The surface covered by the binder is a patch of strands and neighboring loops on a General secretion pathway GspH domain-containing protein from a Planctomycetales bacterium. The binder is a nanobody, a single antibody domain that reaches its target mainly through three loops, CDR1 to CDR3. Every structure and every effect on binding described here was computed from models, and none has been tested at the bench.

Target sequence: MITLIGILSSIVIARNGRTLLGNFGAQADCRRLSLDLLRAQRLSITTGENHFIQFPATTGKGITYRLRRRTATGVQNVESRTLGEDVSITASHTVMEFTFEGQALGAYQITLAGNARSWQMNVVPITGAMQVTEL

Starting binder sequence: EVQLVESGGGLVQAGGSLGLSCSASGLTVSTAENGWYRQAPGKQREFVARILPNGGTYYADTVKGRFTISRDNAKNTVYLQMNSLKPEDTAVYYCSSLVPSFPEYWGQGTLVTVSS

Computed backbone of the complex, before any changes:
């Protein structure tokens, strides 16, 4: 009695926990990616070298993105972060770059989605200003 | 296995032109960021040019207007056309490919010598 009921309860709790963590993970990943974009912009200004966020593809789930620096001798990796395994991304560009003046080299859009909730980040070109909205 | 093989280097007189090629295998140039760097004897390697997946190009100030980076996606090859060459362009030229999941890949280099 306890064994079978305990097993079924554990399965339901684990499944519901993963669903809640997936949505929480997407919100946390959105916040972290927003901070990494701001950090890329700030590092570009303070070091005088362009920095960028690089994605492996424009769509994916649980992907690893990298903050990288352009130096005279090549590209250096500054930071690597992995999205939650249930977090999906859609990005307008695989490279989102900031100049030493803090300008974004394009209009960037990123959507992060959990199981039921999604967030969109927009980076305005020239100023590099960023807006985050829940969809 | 990723390989980048440069070709087209050689001796050229100042004011002349030379075209370099970088043939890629193990990756697709259209989805990578590809670049050219050069290293003169006794100096650090320096950036020359890059082409982004979206086709955008960027050049070092020292080569703007003289060098052109391009790619042929069907041949999986990146090019550097060098015009109005100067003795200070003498260097070993390296192509690079940057993909997100691995470090930047490098070719072995091709020597360009510009005589006065």
């Amino acid at each position: 009695m306890i064994t079978l009921i305990g097993i079924l309860s554990s399965i339901v709790i684990a499944r519901n926990g993963r669903t809640l963590l997936g949505n929480f993970g997407a919100q946390a990943d959105c916040r972290r990616l927003s901070l990494d974009l701001l950090r890329a912009q700030r590092l570009s200004i303070t070091t005088g070298e362009n920095h960028f966020i690089q994605f492996p593809a424009t769509t994916g789930k649980g992907i690893t993105y990298r903050l990288r620096r352009r130096t005279a001798t090549g590209v250096q990796n500054v930071e690597s972060r992995t999205l939650g395994e249930d977090v999906s991304i859609t990005a307008s560009h695989t490279v989102m770059e900031f100049t030493f003046e803090g300008q974004a080299l394009g209009a960037y859009q990123i959507t992060l989605a959990g199981n039921a909730r999604s967030w969109q980040m927009n980076v305005v070109p020239i100023t590099g200003a960023m807006q985050v909205t829940e969809l | 296995e990723v390989q980048l093989v440069e070709s087209g280097g050689g001796l050229v007189q100042a004011g002349g032109s030379l075209g370099l090629s970088c043939s890629a295998s193990g990756l697709t140039v259209s989805t990578a960021e590809n670049g050219w760097y050069r290293q003169a004897p006794g100096k650090q390697r320096e950036f020359v040019a890059r082409i982004l997946p979206n086709g955008g190009t960027y050049y070092a100030d020292t080569v703007k207007g003289r060098f052109t980076i391009s790619r042929d996606n069907a041949k999986n090859t990146v090019y550097l056309q060098m015009n109005s060459l100067k003795p200070e362009d003498t260097a070993v030229y390296y192509c690079s490919s940057l993909v997100p999941s691995f470090p930047e890949y490098w070719g072995q280099g091709t020597l360009v010598t510009v005589s006065s």

Residues are numbered sequentially along each chain. The target's patch mixes greasy side chains (F52, V75, V95, L105) with a row of positive ones (R66, R68, R70) and a negative one, E97. In the starting model, the binder's E33 in CDR1 formed a salt bridge with the target's R70, while R50 in CDR2 lay against that same arginine despite the like charge. Y58, also in CDR2, rested on the target's L105. In CDR3, L98 sat among F52, Q54, R68 and V75 of the target, P100 lay against Q54, F55 and P56, and E104 hydrogen-bonded to the backbone of V75. This starting binder was the first parent sequence.

## Trial 1: L98V/P100V

Two CDR3 residues were replaced together, leucine 98 and proline 100, each by valine. L98V/P100V was likely a setback, by a plain margin, and the parent sequence was kept. In the parent, L98 covered the target's F52, Q54, R68 and V75, and P100 touched Q54, F55 and P56 while its backbone hydrogen-bonded to R66. The variant gave no reliable placement, so its new contacts could not be read. Valine is smaller than leucine and may have filled the greasy site less well, but the two substitutions were not separated.

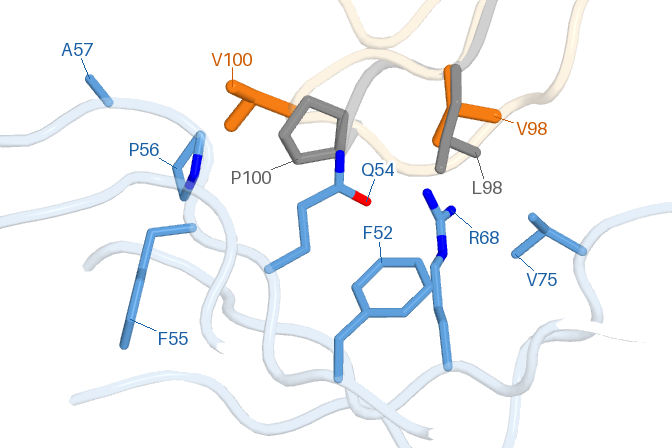
Close-up of L98V/P100V laid onto the parent's pose, with the old side chains gray, the new ones orange and target residues including F52, Q54, P56 and V75 blue. Each close-up shows one of several predicted models, with close polar atoms joined by dashes; a bond that most other predictions lack is treated as absent in the text.

## Trial 2: S101L/F102Y/E104K

Three more CDR3 substitutions were made at once: S101L, F102Y and E104K. Computed S101L/F102Y/E104K vs. the parent sequence came out plainly negative for binding, and the parent was retained. Before the change, S101 made only marginal contact with the target's R66, F102 hydrogen-bonded to R68 through its own backbone, and E104 hydrogen-bonded to the backbone of V75. The model of the variant was too uncertain to show what replaced them. E104K reversed a charge near a target surface rich in arginine, which may have contributed, though the trial could not assign blame.

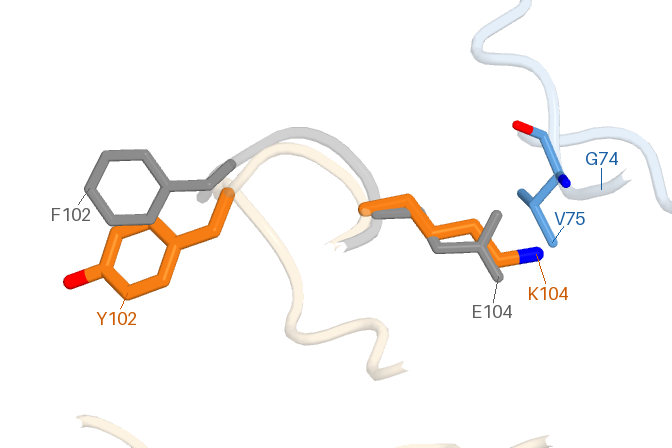
Close-up of F102Y and E104K laid onto the parent's pose, with the target's G74 and V75.

## Trial 3: L52Y/P53V

Two neighbors in CDR2 were substituted, L52Y and P53V. The binder with L52Y/P53V should bind the target more avidly than the parent, by a plain margin, and it became the new parent sequence. L52 had made only slight contact with the target's R70. Y52 instead lay against V95 and hydrogen-bonded to E97, whereas residue 53 stayed at the margin of T94 before and after. Some framework contacts disappeared: those of Y37 with the target's T73 and G74, and a backbone hydrogen bond between F47 and A72. Tyrosine combines an aromatic ring with a polar hydroxyl, which probably suited a greasy valine beside a charged glutamate.

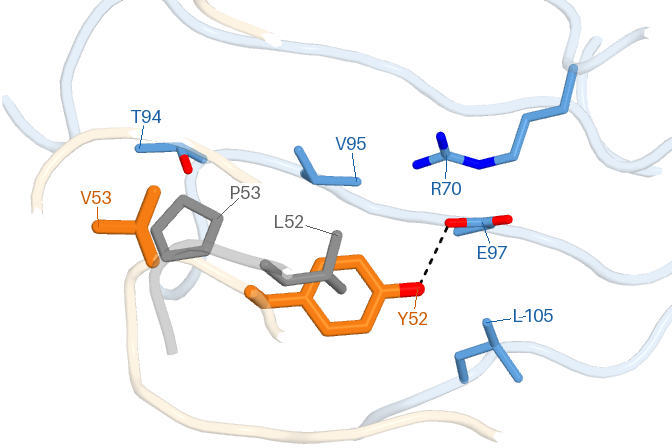
Close-up of L52Y/P53V, with target residues including R70, T94, V95 and E97.

## Trial 4: Y58P/V99Y/S101N

This trial combined Y58P in CDR2 with V99Y and S101N in CDR3. When the three were introduced into the parent sequence, predicted binding to the target declined by a large margin, and the parent stood. Y58 had rested on the target's L105, the backbone of V99 had hydrogen-bonded to R68, and S101 had made a marginal contact with R68. No dependable pose emerged for the variant. Proline lacks tyrosine's aromatic ring, so the contact with L105 may have suffered, but the shares of the three substitutions remained unknown.

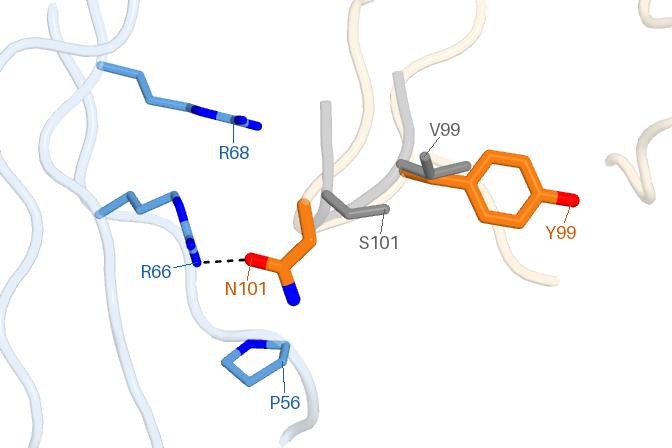
Close-up of V99Y and S101N, with the target's P56, R66 and R68.

## Trial 5: E33D/L98Q/F102Y

Here E33D in CDR1 was joined by L98Q and F102Y in CDR3. E33D/L98Q/F102Y was likely a severe setback, and the parent sequence carried on. In the parent, E33 formed the salt bridge with the target's R70, L98 covered F52 and V75, and F102 lay against R68 and N77. The variant's pose was not trustworthy enough to compare. Aspartate keeps the negative charge but is shorter, and glutamine puts a polar group where a greasy one had been; either change may have hurt.

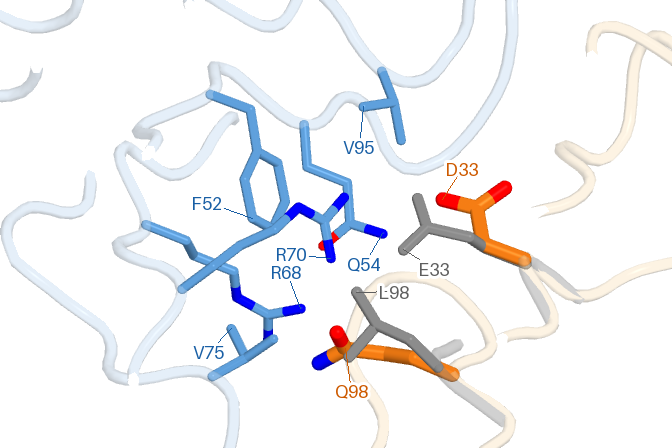
Close-up of E33D and L98Q laid onto the parent's pose, with target residues including F52, R68, R70 and V75.

## Trial 6: E104H

A single CDR3 substitution, E104H, was tried alone. Computed E104H vs. the parent sequence was strongly negative for binding, so glutamate stayed. E104 had touched the target's V75 and hydrogen-bonded to its backbone. No firm pose was obtained with H104. Because nothing else changed, the predicted loss belongs to this position, perhaps because histidine lacks glutamate's negative charge.

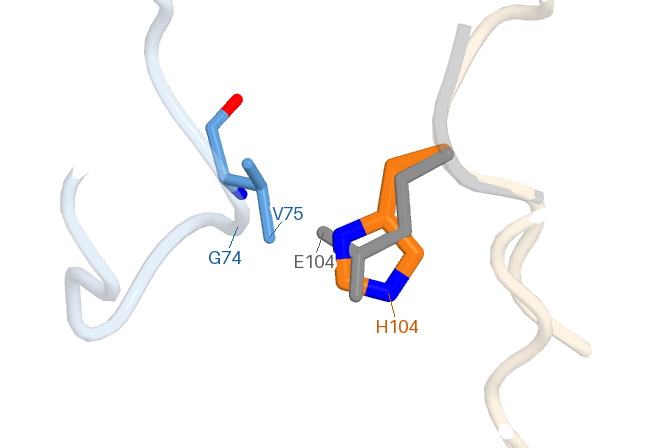
Close-up of E104H laid onto the parent's pose, with the target's G74 and V75.

## Trial 7: E33V

Again one residue was changed, E33V in CDR1. The binder with E33V should bind the target far less avidly than the parent, which was therefore retained. E33 had been the salt-bridge partner of the target's R70. The variant's own contacts could not be modelled with confidence, but valine carries no charge and cannot form a salt bridge, which probably left that arginine poorly matched.

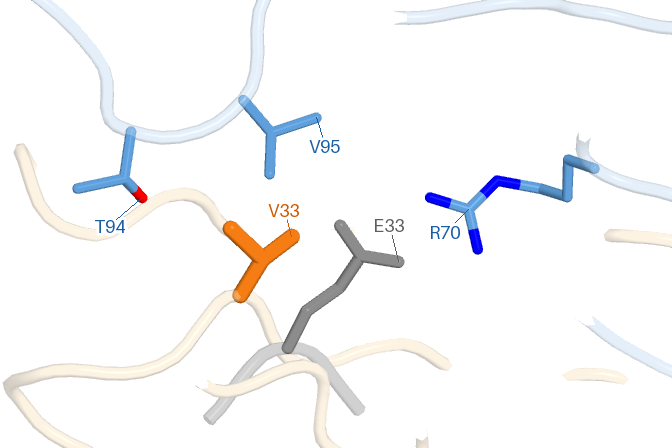
Close-up of E33V, with the target's R70, T94 and V95.

## Trial 8: Y58F

In CDR2, Y58F removed one hydroxyl group and kept the aromatic ring. When Y58F was introduced into the parent sequence, predicted binding to the target declined plainly, and tyrosine was kept. Y58 had rested on the target's L105, a contact phenylalanine might have been expected to preserve. No clear pose was available for F58, and the parent's listed contacts did not explain the loss. The hydroxyl seemed to matter, for reasons the model did not show.

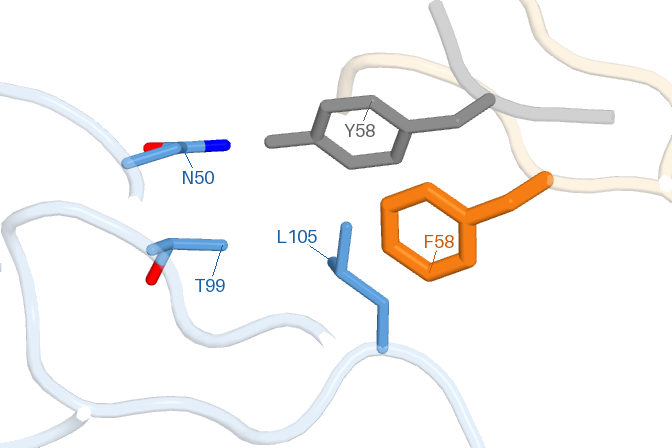
Close-up of Y58F, with the target's N50, T99 and L105.

## Trial 9: Y52K

The tyrosine introduced earlier in CDR2 was replaced by lysine, Y52K. Y52K was likely a severe setback, and Y52 remained in the parent sequence. Y52 had lain against the target's V95 and hydrogen-bonded to E97. A lysine could in principle attract E97, yet the variant reached no convincing pose. Losing the aromatic ring beside V95 may have cost more than a positive charge could return.

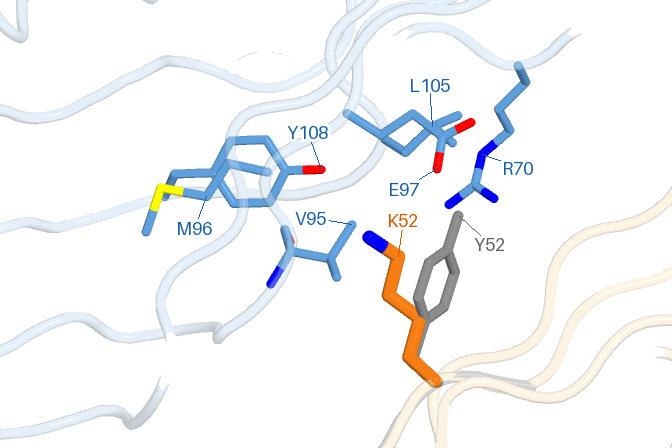
Close-up of Y52K laid onto the parent's pose, with target residues including R70, V95, E97 and L105.

## Trial 10: P100A

One CDR3 proline was trimmed to alanine, P100A. Computed P100A vs. the parent sequence was about flat for binding, and the parent was left unchanged, with P100 in place. P100 had touched the target's P56. A100 touched both Q54 and P56, and its backbone hydrogen-bonded to R66. The small alanine apparently served about as well as proline here, and the added contacts brought no clear predicted gain.

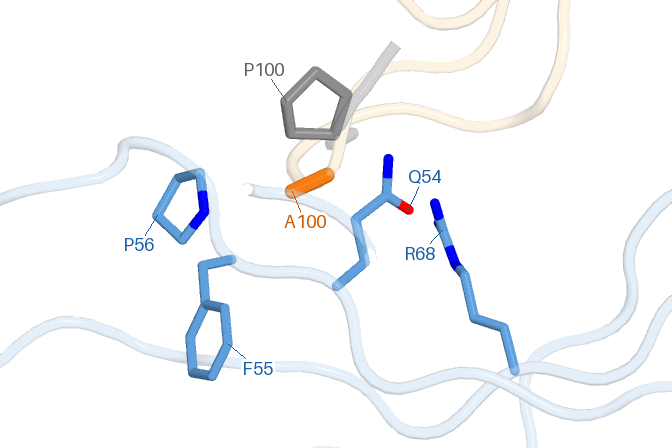
Close-up of P100A, with the target's Q54, F55, P56 and R68.

## Trial 11: T31D/N54Q/V99A

One substitution was made in each CDR: T31D in CDR1, N54Q in CDR2 and V99A in CDR3. The binder with T31D/N54Q/V99A should bind the target far more avidly than the parent, and it became the new parent sequence. Residue 31 had no steady contact with the target before or after. N54 had only grazed the target's H93, while Q54 lay against H93 and hydrogen-bonded to T94, including its backbone. V99 gave up its backbone hydrogen bond to R68, and A99 made only slight contact with Q54 of the target. Glutamine's longer polar side chain offers a plausible reason for the new CDR2 contacts, but the gain could not be credited to any one substitution.

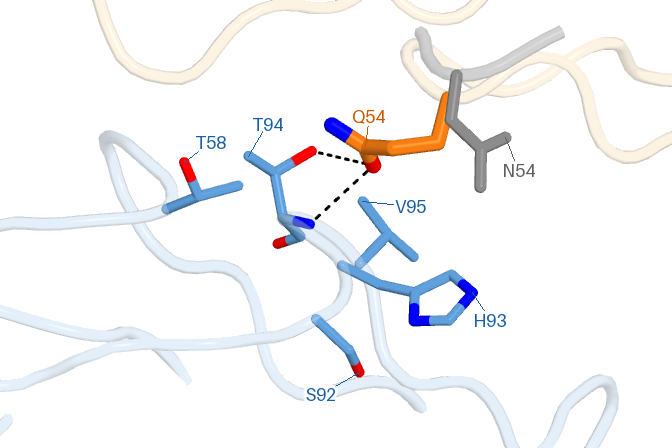
Close-up of N54Q, with target residues including T58, H93, T94 and V95.

## Trial 12: P103D

A single CDR3 substitution followed, P103D. When P103D was introduced into the parent sequence, predicted binding to the target improved by a large margin, and the variant became the parent. Neither P103 nor D103 made a steady contact with the target. Elsewhere, Q44 came to rest on the target's A72 and L98 regained F52, while P100 lost Q54 and E33 came near the like-charged E97. These modest shifts did not clearly explain so large an effect.

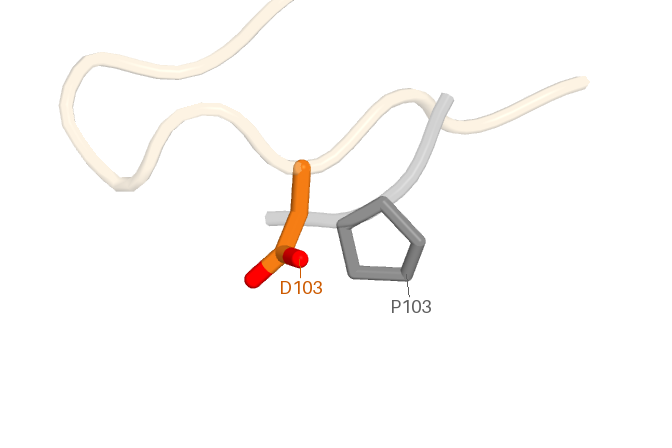
Close-up of P103D, where no target residue is close enough to be drawn.

## Trial 13: Y52V/A99D/E104K

This trial joined Y52V in CDR2 to A99D and E104K in CDR3. Y52V/A99D/E104K was likely a severe setback, and the parent sequence held. Y52 had touched the target's V95 and E97 and hydrogen-bonded to E97; the backbone of A99 had hydrogen-bonded to Q54; E104 had lain against G74 and V75 and hydrogen-bonded to the V75 backbone. The variant settled into no reliable pose. Valine cannot supply tyrosine's side-chain hydrogen bond, and lysine reverses glutamate's charge, so both may have contributed.

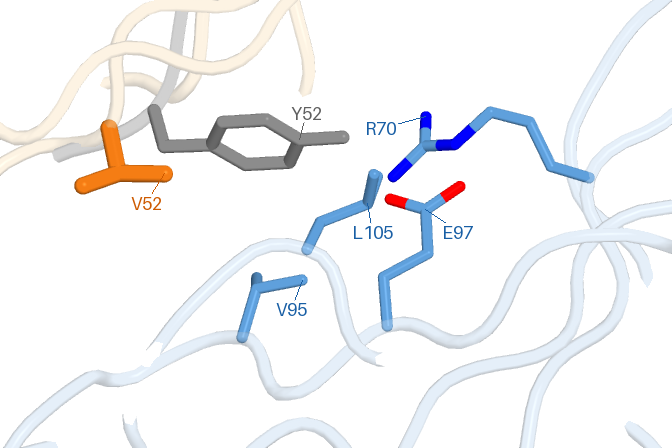
Close-up of Y52V, with the target's R70, V95, E97 and L105.

## Trial 14: R50K/V53Y/E104A

The next set was R50K and V53Y in CDR2 with E104A in CDR3. Computed R50K/V53Y/E104A vs. the parent sequence was strongly negative for binding, and the parent was kept. This variant did give a readable pose, though a shifted one. K50 preserved the salt bridge with the target's E97 but no longer lay against R70. Y53 stayed marginal to T94, and A104 still touched V75 but lost the hydrogen bond to its backbone. Y52 also lost its hydrogen bond to E97, even as Y37 gained one to R70. Alanine has no polar side chain to replace glutamate's, a likely part of the loss.

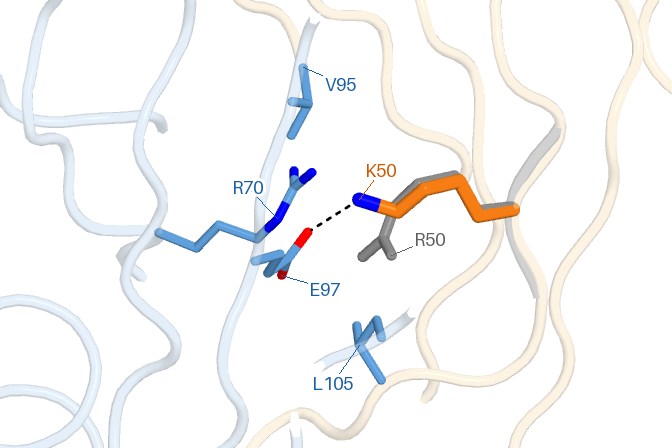
Close-up of R50K with the old binder laid onto the new pose, with the target's R70, V95, E97 and L105.

## Trial 15: R50K/Y58F/L98A

The substitutions here were R50K and Y58F in CDR2 and L98A in CDR3. The binder with R50K/Y58F/L98A should bind the target far less avidly than the parent, which stayed in place. R50 had paired with the target's E97 and lain against R70, Y58 had touched T99 and L105, and L98 had covered F52, Q54 and V75. The variant's contacts could not be modelled reliably. Alanine offers much less greasy surface than leucine, one probable weakness among three changes.

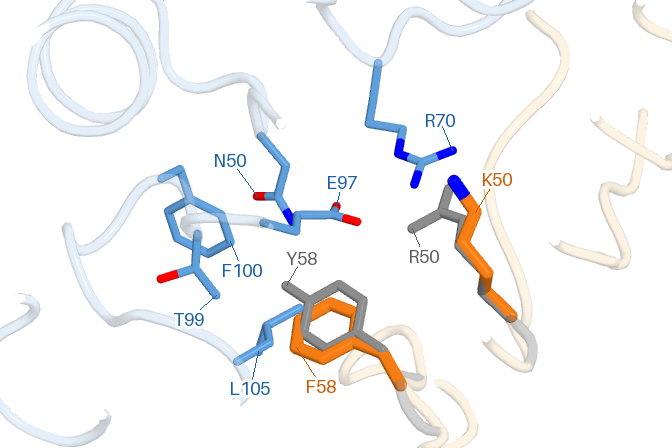
Close-up of R50K and Y58F laid onto the parent's pose, with target residues including R70, E97, T99 and L105.

## The best design and what the target favors

The best design overall was the parent sequence that emerged from trial 12, carrying T31D/L52Y/P53V/N54Q/V99A/P103D. Its predicted binding was far stronger than that of the starting binder.

Final binder sequence: EVQLVESGGGLVQAGGSLGLSCSASGLTVSDAENGWYRQAPGKQREFVARIYVQGGTYYADTVKGRFTISRDNAKNTVYLQMNSLKPEDTAVYYCSSLAPSFDEYWGQGTLVTVSS

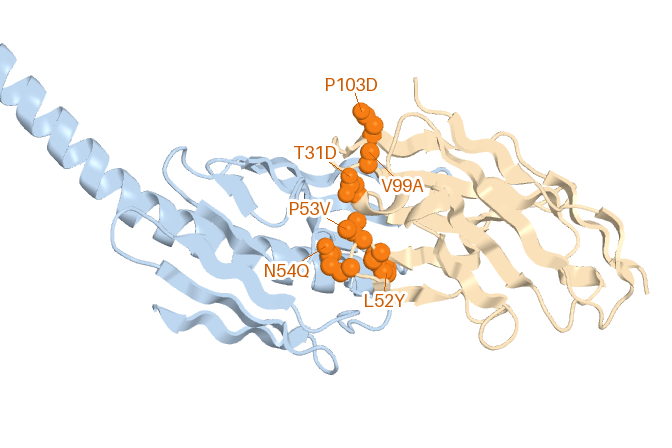
The whole final complex, with the target pale blue, the binder pale orange and the side chains that differ from the start shown as orange spheres.

The predictions favor a binder that matches this patch's charges and fills its greasy spots. At position 33, they favor glutamate facing the target's R70; valine alone was costly, and aspartate appeared only in a losing group. At position 104, glutamate is favored beside V75: histidine failed alone, and lysine and alanine failed in company. Position 52 favors tyrosine, which serves both V95 and E97, over lysine, and probably over valine. Position 58 favors tyrosine over phenylalanine, although the contacts do not say why.

Other lessons are less certain. Leucine at 98 looks well suited to the pocket around F52 and V75, since valine, glutamine and alanine each appeared in losing groups. Arginine at 50, which pairs with E97, was likewise tested only in combinations. Glutamine at 54 and alanine at 99 came in with a large predicted gain they shared with T31D. Position 100 tolerates alanine as well as proline, and aspartate at 103 is favored without an evident contact to explain it.

For this target, then, the predictions advise against removing the negative charges at 33 and 104, or trading the tyrosines at 52 and 58 for the alternatives tried alone.